# Mutating a nanobody against an ArnR1-like winged helix domain

The target is an ArnR1-like winged helix-turn-helix domain-containing protein from unclassified Candidatus Bathyarchaeota.

Target sequence: MNRLLKLYRWRETCVHRNVSESFPSSSEKRSRIRLCLDVLRTISRGVAKPTNIMYRSNLSWGTLMRILDLLTEEGLVEFEIIGKRKIYRITRKGLDTLEYYRKIEEIFMSIE

Starting nanobody, numbered sequentially along the chain: QVQLVESGGGLVQAGGSLRLSCAASGRTDDIYAMGWFRQAPGKEREFVAAIIRSGGRTYYADSVKGRFTISRDNAKNTVYLQMNSLKPEDTAVYYCAAVNRGSARYFEADFYNYWGQGTQVTVSS

Folding the sequences together gives this model.
Amino acid sequence: MNRLLKLYRWRETCVHRNVSESFPSSSEKRSRIRLCLDVLRTISRGVAKPTNIMYRSNLSWGTLMRILDLLTEEGLVEFEIIGKRKIYRITRKGLDTLEYYRKIEEIFMSIE
Amino acid sequence: QVQLVESGGGLVQAGGSLRLSCAASGRTDDIYAMGWFRQAPGKEREFVAAIIRSGGRTYYADSVKGRFTISRDNAKNTVYLQMNSLKPEDTAVYYCAAVNRGSARYFEADFYNYWGQGTQVTVSS
């Protein structure tokens, strides 16, 4: 299985899970993918507490919780419950996902 | 601590139905997911079904899809496994399990922290 195909499926899943009853434009889909990657990147840098992730990502609490649920279901992050707080960490799959997107971005930037 | 108590097991003819219950008590607010595993004599424990407490998403082993339904009663901290169209190969001890962590590893027994004592399900041919 090509890791680029997994990246494409992850991108489609994140967009579709964020879709309301309406059909979003392609610009809205790109924004949602960007938000999911930003959250994932924030966690990869060691930001584990949801309130800190929210501030670093400049997201509403509701939007952040939806993104964190999607990332958990896709196996990109994990959390433990300590007290009543969820503490997040990135998985190997999450790190691989970020690296594939980084490589793709570098290729297209160097061409353009 | 979380305690899990299963009930509803028994003897049933092939093609029949049973409903298993798993009541959770103790520090149940921390539970992220609950599930069912089963173990037949001489076999390894295998995943059957799981439900995420938040949002209610459900997952099933391929061998039980379309026949078993996992569900939750919010008021009672109880998870159910409705088992329809039972087959002799469904004969096993069924275990309820719970976990206070979030991950995509719902199919793995090692993911779960809390276990019930098990309830026997026997499906006669």

All structures and binding effects here are computed, so they are plausible estimates rather than measurements.

## Trial 1

Y59->F + R105->H gives a poorer predicted binder than the template, the best design so far, which for now is the starting nanobody. In the template, Y59 in CDR2 grazes target E73, and R105 in CDR3 forms a salt bridge with target E78. The variant cannot be placed reliably on the target. Histidine is shorter than arginine and mostly neutral, so losing the bridge is a plausible cause.

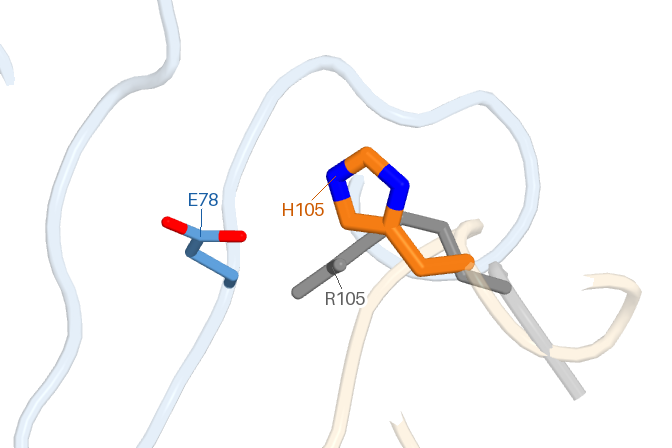
R105->H beside target E78, with the old side chain gray, the new one orange and target residues blue. Here and below, any dashes link polar atoms that lie close in one sampled model; a bond that most other predictions lack is treated as absent in the text.

## Trial 2

With R53->W + F107->W, the nanobody is neither a better nor a poorer predicted binder, and the template stays. Position 53 in CDR2 and position 107 in CDR3 make no lasting target contact before or after. A large aromatic ring presumably adds little where it has nothing to lie against.

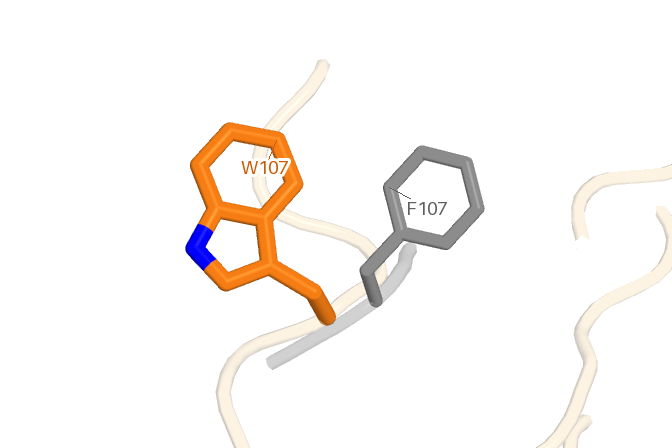
F107->W, with no target residue near enough to be drawn.

## Trial 3

R57->Y + N100->M + G102->N makes a far poorer predicted binder. In CDR2, R57 forms a salt bridge with E73 on a target helix, despite the like charge of target R17 nearby. In CDR3, N100 and G102 hydrogen-bond, backbone to backbone, with target I81 and F79, much as neighboring β-strands do. The variant has no dependable placement, and disturbing either attachment could explain that.

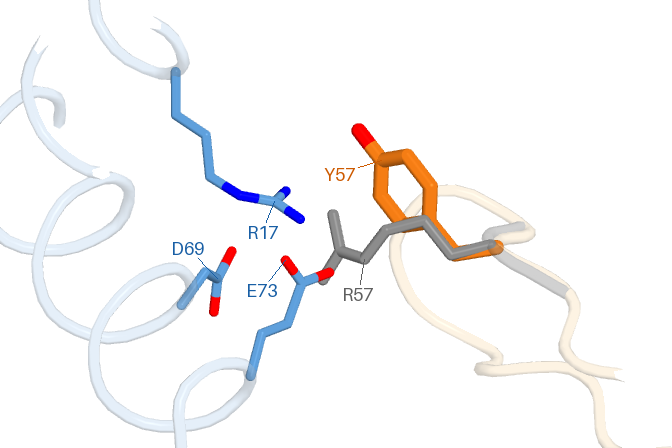
R57->Y laid onto the template's pose, with target R17, D69 and E73.

## Trial 4

Y32->N + D110->S yields a better predicted binder and becomes the template. In CDR1, the small amide of N32 rests against target F79, as the tyrosine did. Position 110 in CDR3 has no steady contact either way. Removing an aspartate might help near a glutamate-rich surface, but the contacts do not explain the gain.

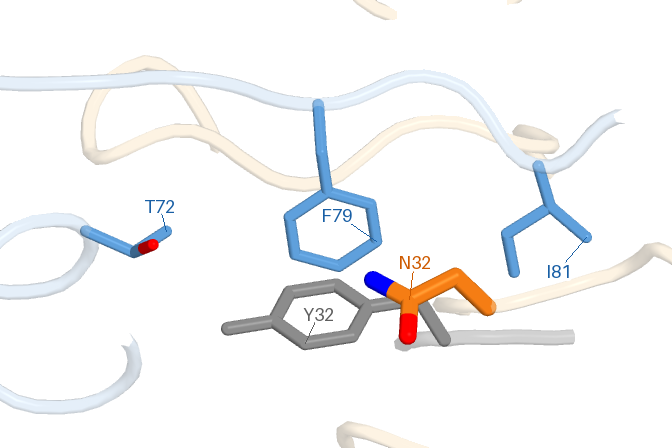
Y32->N with target T72, F79 and I81.

## Trial 5

After R57->N + R105->Y, the design is a much poorer predicted binder. The two arginines form salt bridges with target E73 and E78, respectively, and neither replacement carries a charge. No convincing complex emerges, which suggests that at least one of these charge pairs helps hold the nanobody in place.

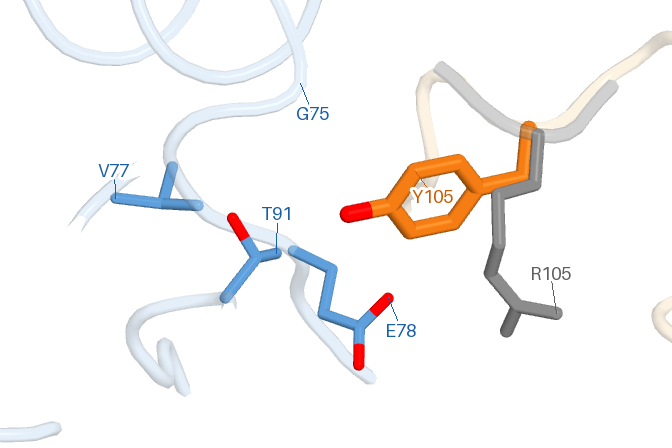
R105->Y laid onto the template's pose, with target G75, V77, E78 and T91.

## Trial 6

N32->D + G102->K is a far poorer predicted binder. Both template residues meet target F79, N32 by resting against it and G102 through a backbone hydrogen bond. The variant's position is uncertain. Aspartate brings a charge beside a hydrophobic ring, while lysine adds a long side chain where the backbones come close, and either could be costly.

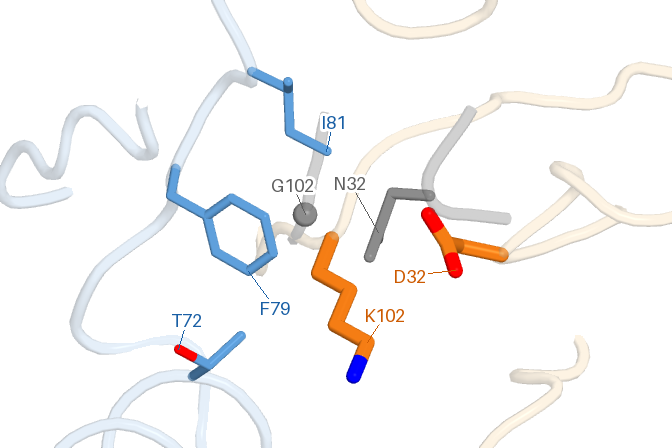
N32->D + G102->K with target T72, F79 and I81.

## Trial 7

A much poorer predicted binder results from R101->L + G102->Y. In CDR3, R101 lies against target E80, next to the backbone bond between G102 and target F79. The variant finds no reliable fit. Leucine gives up a positive charge near an acid, and tyrosine may crowd the paired backbones.

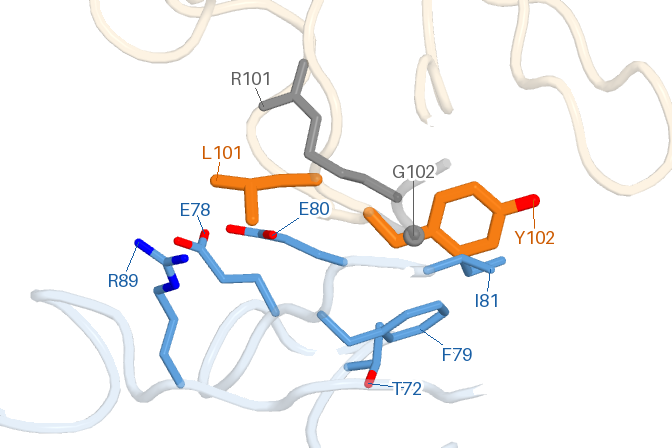
R101->L + G102->Y with target E78, F79, E80 and I81.

## Trial 8

D29->Y + R101->Y + G102->T also produces a far poorer predicted binder, with no trustworthy placement. D29 in CDR1 only brushes target K84, so the contacts of R101 with target E80 and of G102 with target F79 look more consequential. Threonine is modest in size, but it branches beside the backbone and cannot adopt all of glycine's conformations.

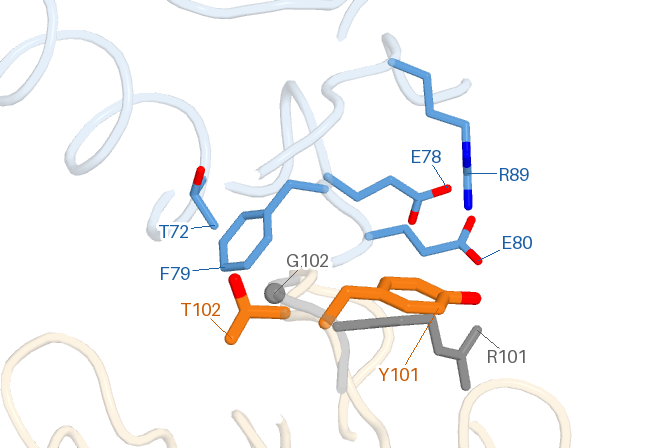
R101->Y + G102->T with target E78, F79 and E80.

## Trial 9

R53->L + S103->A is a better predicted binder, and both mutations enter the template. Position 53 still has no steady target contact. In CDR3, A103 keeps the serine's contact with target E78 but cannot make its hydrogen bond, and the salt bridge from R105 to that glutamate also disappears.

Meanwhile, in CDR1, D29 gains a salt bridge with target K84, and D30 hydrogen-bonds to that lysine's backbone. These gains may outweigh the losses, though neither mutation can be credited separately.

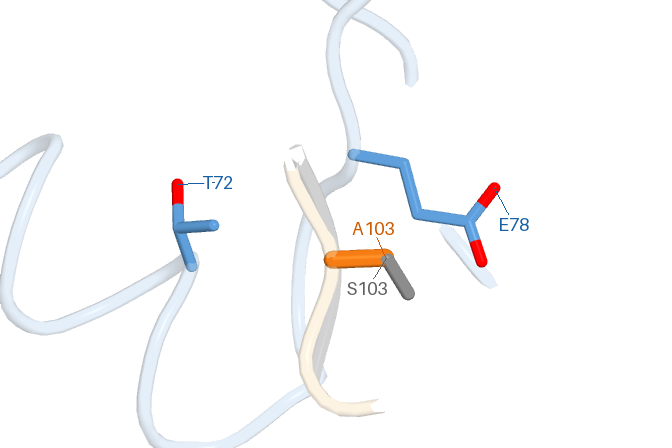
S103->A with target T72 and E78.

## Trial 10

With D30->S + V99->T + F111->L, the design becomes a better predicted binder and takes over as the template. S30 still touches target I81, but the aspartate's hydrogen bond to the backbone of target K84 goes, as does the salt bridge from D29. Positions 99 and 111 in CDR3 have no stable contacts before or after.

The new interactions belong to the unchanged N100, which now lies against target E80 and hydrogen-bonds both to it and, additionally, to the backbone of target I81. The mutations may help indirectly by settling CDR3 along the strand.

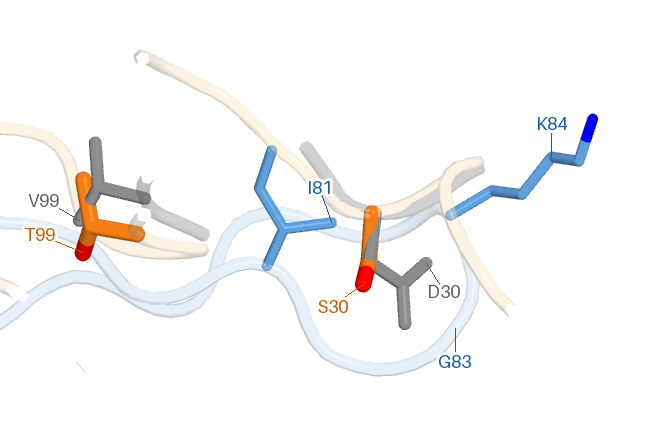
D30->S + V99->T with target I81, G83 and K84.

## Trial 11

A104->F + R105->A leaves a poorer predicted binder. In CDR3, A104 skims target T72 through G75, at the end of a helix, whereas F104 sits against G75. R105, which in this template again forms a salt bridge with target E78 despite nearby target R89, becomes an alanine with no lasting contact. The binder's R101 picks up a bridge to that glutamate, but this and the new ring contact apparently do not compensate.

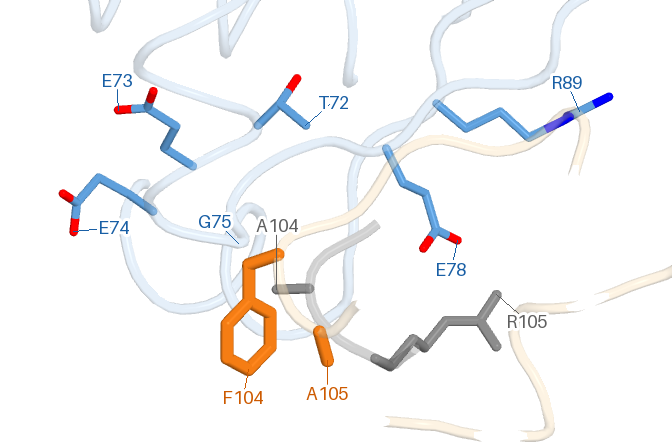
A104->F + R105->A with target T72 through G75, E78 and R89.

## Trial 12

The S30->G + A104->L variant is a poorer predicted binder. G30 retains only a glancing contact with target I81, while L104 reaches target E73, E74 and G75. More contact need not be favorable: a hydrophobic side chain may shield glutamates from water without offering them a partner. The glycine could also loosen CDR1.

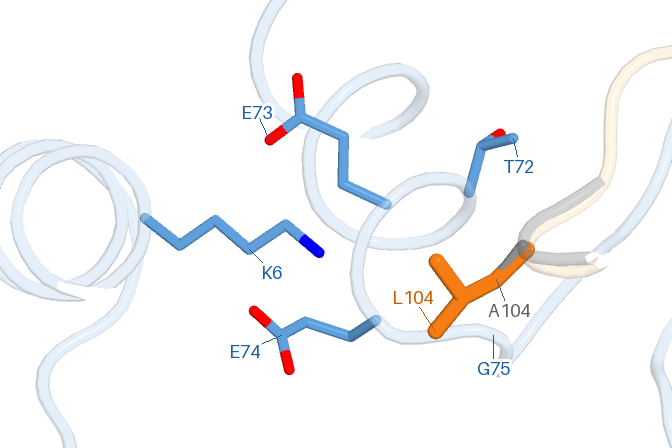
A104->L, with the old binder laid onto the new pose, near target T72, E73, E74 and G75.

## Trial 13

R57->F + G102->F turns the template into a far poorer predicted binder. Phenylalanine cannot replace the salt bridge from R57 to target E73, and a second ring arrives where G102 bonds to the backbone of target F79. No reliable arrangement is found, so the two effects cannot be told apart.

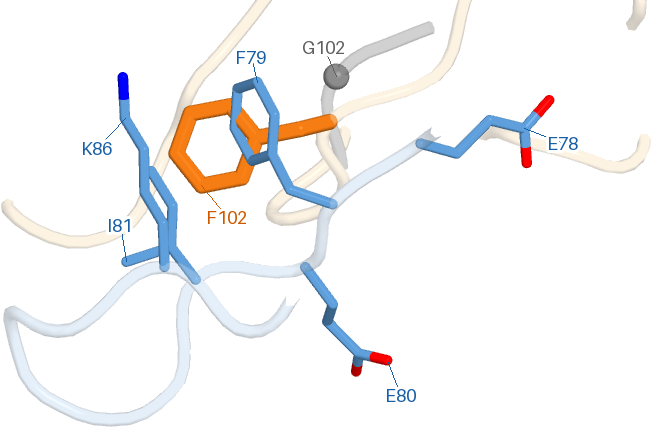
G102->F laid onto the template's pose, with target E78 through I81 and K86.

## Trial 14

S30->D + N32->Y, which restores two starting residues, is about as good a predicted binder as the template, and is not kept. D30 keeps the contact with target I81 and adds hydrogen bonds to the backbone of target G83 and K84. Y32 touches target I81 as well as F79, and D29 meets target K84 again.

These extra contacts bring no net gain. CDR1 seems to accept either pair of residues, so the earlier improvements may owe more to the accompanying mutations.

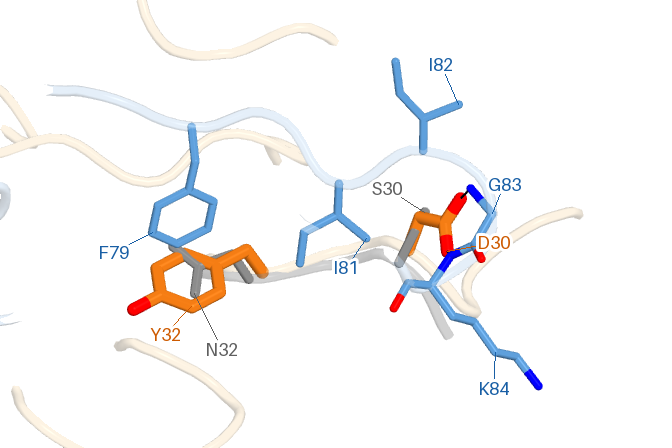
S30->D + N32->Y with target F79, I81, G83 and K84.

## Trial 15

S30->G + A103->Y gives a much poorer predicted binder. G30 again nearly loses target I81. Y103 touches target T91 in addition to E78, but R105 loses its contact and salt bridge with that glutamate, and N100 no longer rests against target E80. R101 forms a bridge to target E78 instead.

Trial 12 shares the glycine and suffers less, which points to the tyrosine. Its bulk probably displaces neighboring CDR3 residues, whereas serine and alanine both fit.

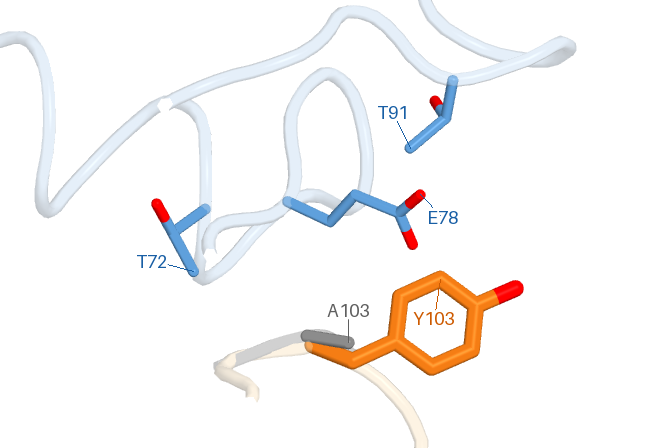
A103->Y with target T72, E78 and T91.

## Trial 16

From S30->M + G102->M comes a far poorer predicted binder, with no credible docked position. In the template, S30 touches target I81 and G102 bonds to the backbone of target F79. Methionine is flexible and should be chemically compatible with isoleucine, so the loss of glycine is the likelier problem.

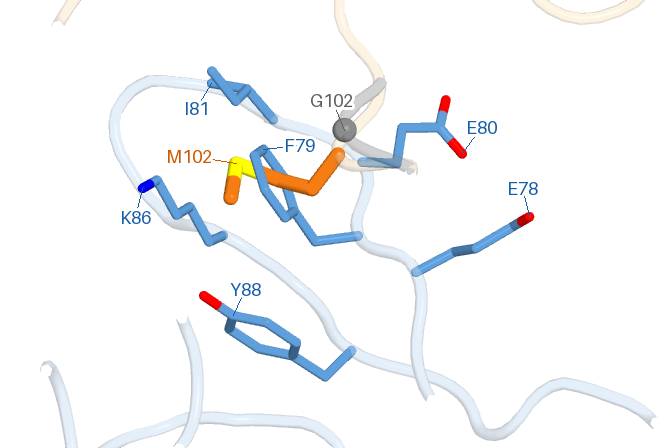
G102->M laid onto the template's pose, with target E78 through I81, K86 and Y88.

## Trial 17

N32->F + N100->D makes the nanobody a much poorer predicted binder. F32 maintains the contact with target F79. D100 keeps the backbone pairing with target I81, but loses the asparagine's other hydrogen bonds to target E80 and I81 and puts a negative charge beside that glutamate.

Aspartate has nearly the shape of asparagine, yet its side chain cannot donate hydrogen bonds. Since an aromatic residue at binder position 32 is tolerated in trial 14, D100 is the likelier cause.

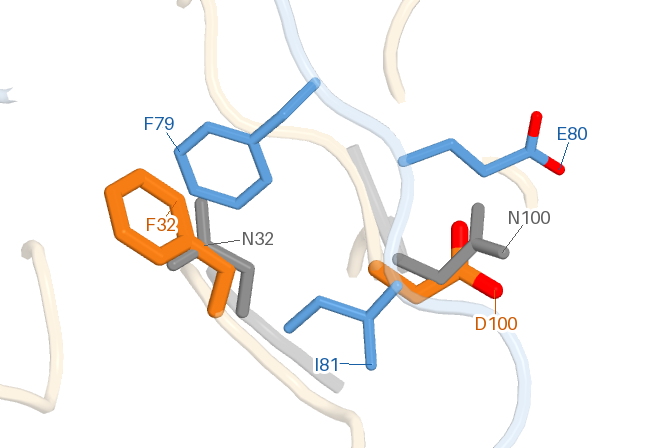
N32->F + N100->D with target F79, E80 and I81.

## Trial 18

N100->L + G102->I + A104->H is a far poorer predicted binder, and its placement is unresolved. Leucine lacks the amide that suits N100 to target E80 and I81. Isoleucine adds branching where G102 pairs with target F79, and histidine enlarges a residue that only skimmed target T72 through G75. Any of these could disturb CDR3.

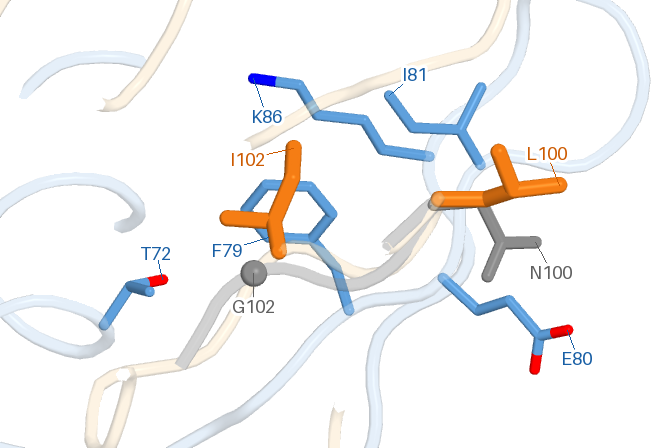
N100->L + G102->I laid onto the template's pose, with target F79, E80 and I81.

## Trial 19

G102->Y + R105->H results in a much poorer predicted binder. The mutations affect the backbone bond to target F79 and the salt bridge to target E78, and the variant has no dependable placement. R105->H also appears in trial 1 with a smaller loss, which hints at a cost from the tyrosine, although the templates differ.

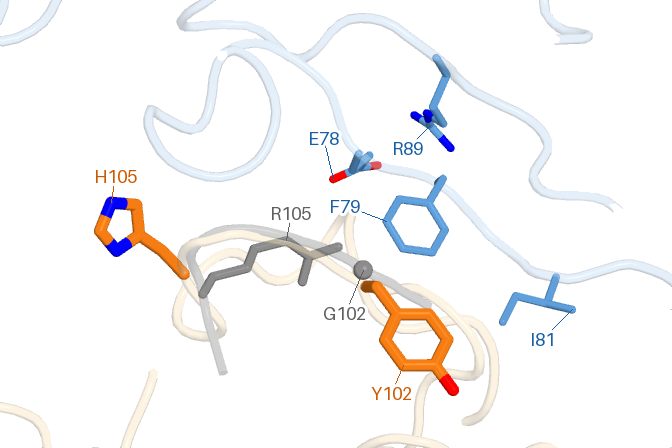
G102->Y + R105->H with target E78, F79, I81 and R89.

## What the predictions favor

The best design is the template from trial 10, carrying D30->S + Y32->N + R53->L + V99->T + S103->A + D110->S + F111->L. It is a far better predicted binder than the starting nanobody, and its interface is modelled with confidence.

Final sequence: QVQLVESGGGLVQAGGSLRLSCAASGRTDSINAMGWFRQAPGKEREFVAAIILSGGRTYYADSVKGRFTISRDNAKNTVYLQMNSLKPEDTAVYYCAATNRGAARYFEASLYNYWGQGTQVTVSS

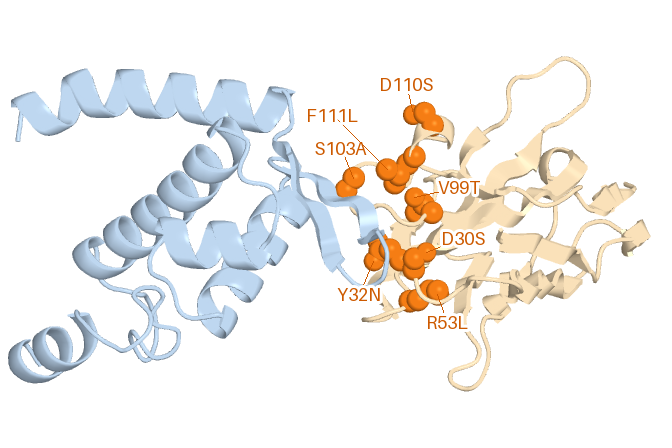
The final complex, with the target pale blue, the binder pale orange and side chains that differ from the start as orange spheres.

The predictions favor a CDR3 that runs along the target strand from E78 to I81, pairing backbones through binder positions 100 and 102. Position 100 suits asparagine, a neutral hydrogen-bond donor beside target E80. Position 102 appears to need glycine: every variant replacing it loses a reliable placement, although each carries other mutations too.

Around this pairing, the target's glutamates favor arginines on the binder, with R57 bridging to E73, R105 bridging to E78 and R101 lying against E80. Small side chains suit binder positions 103 and 104. CDR1 seems more permissive, covering target I81 and F79 with either S30 and N32 or D30 and Y32.

The changes to avoid on the binder, judging from these combined mutations, are any side chain at 102, a negative charge at 100, bulk at 103 or 104, glycine at 30, and loss of the arginines that face the target's glutamates.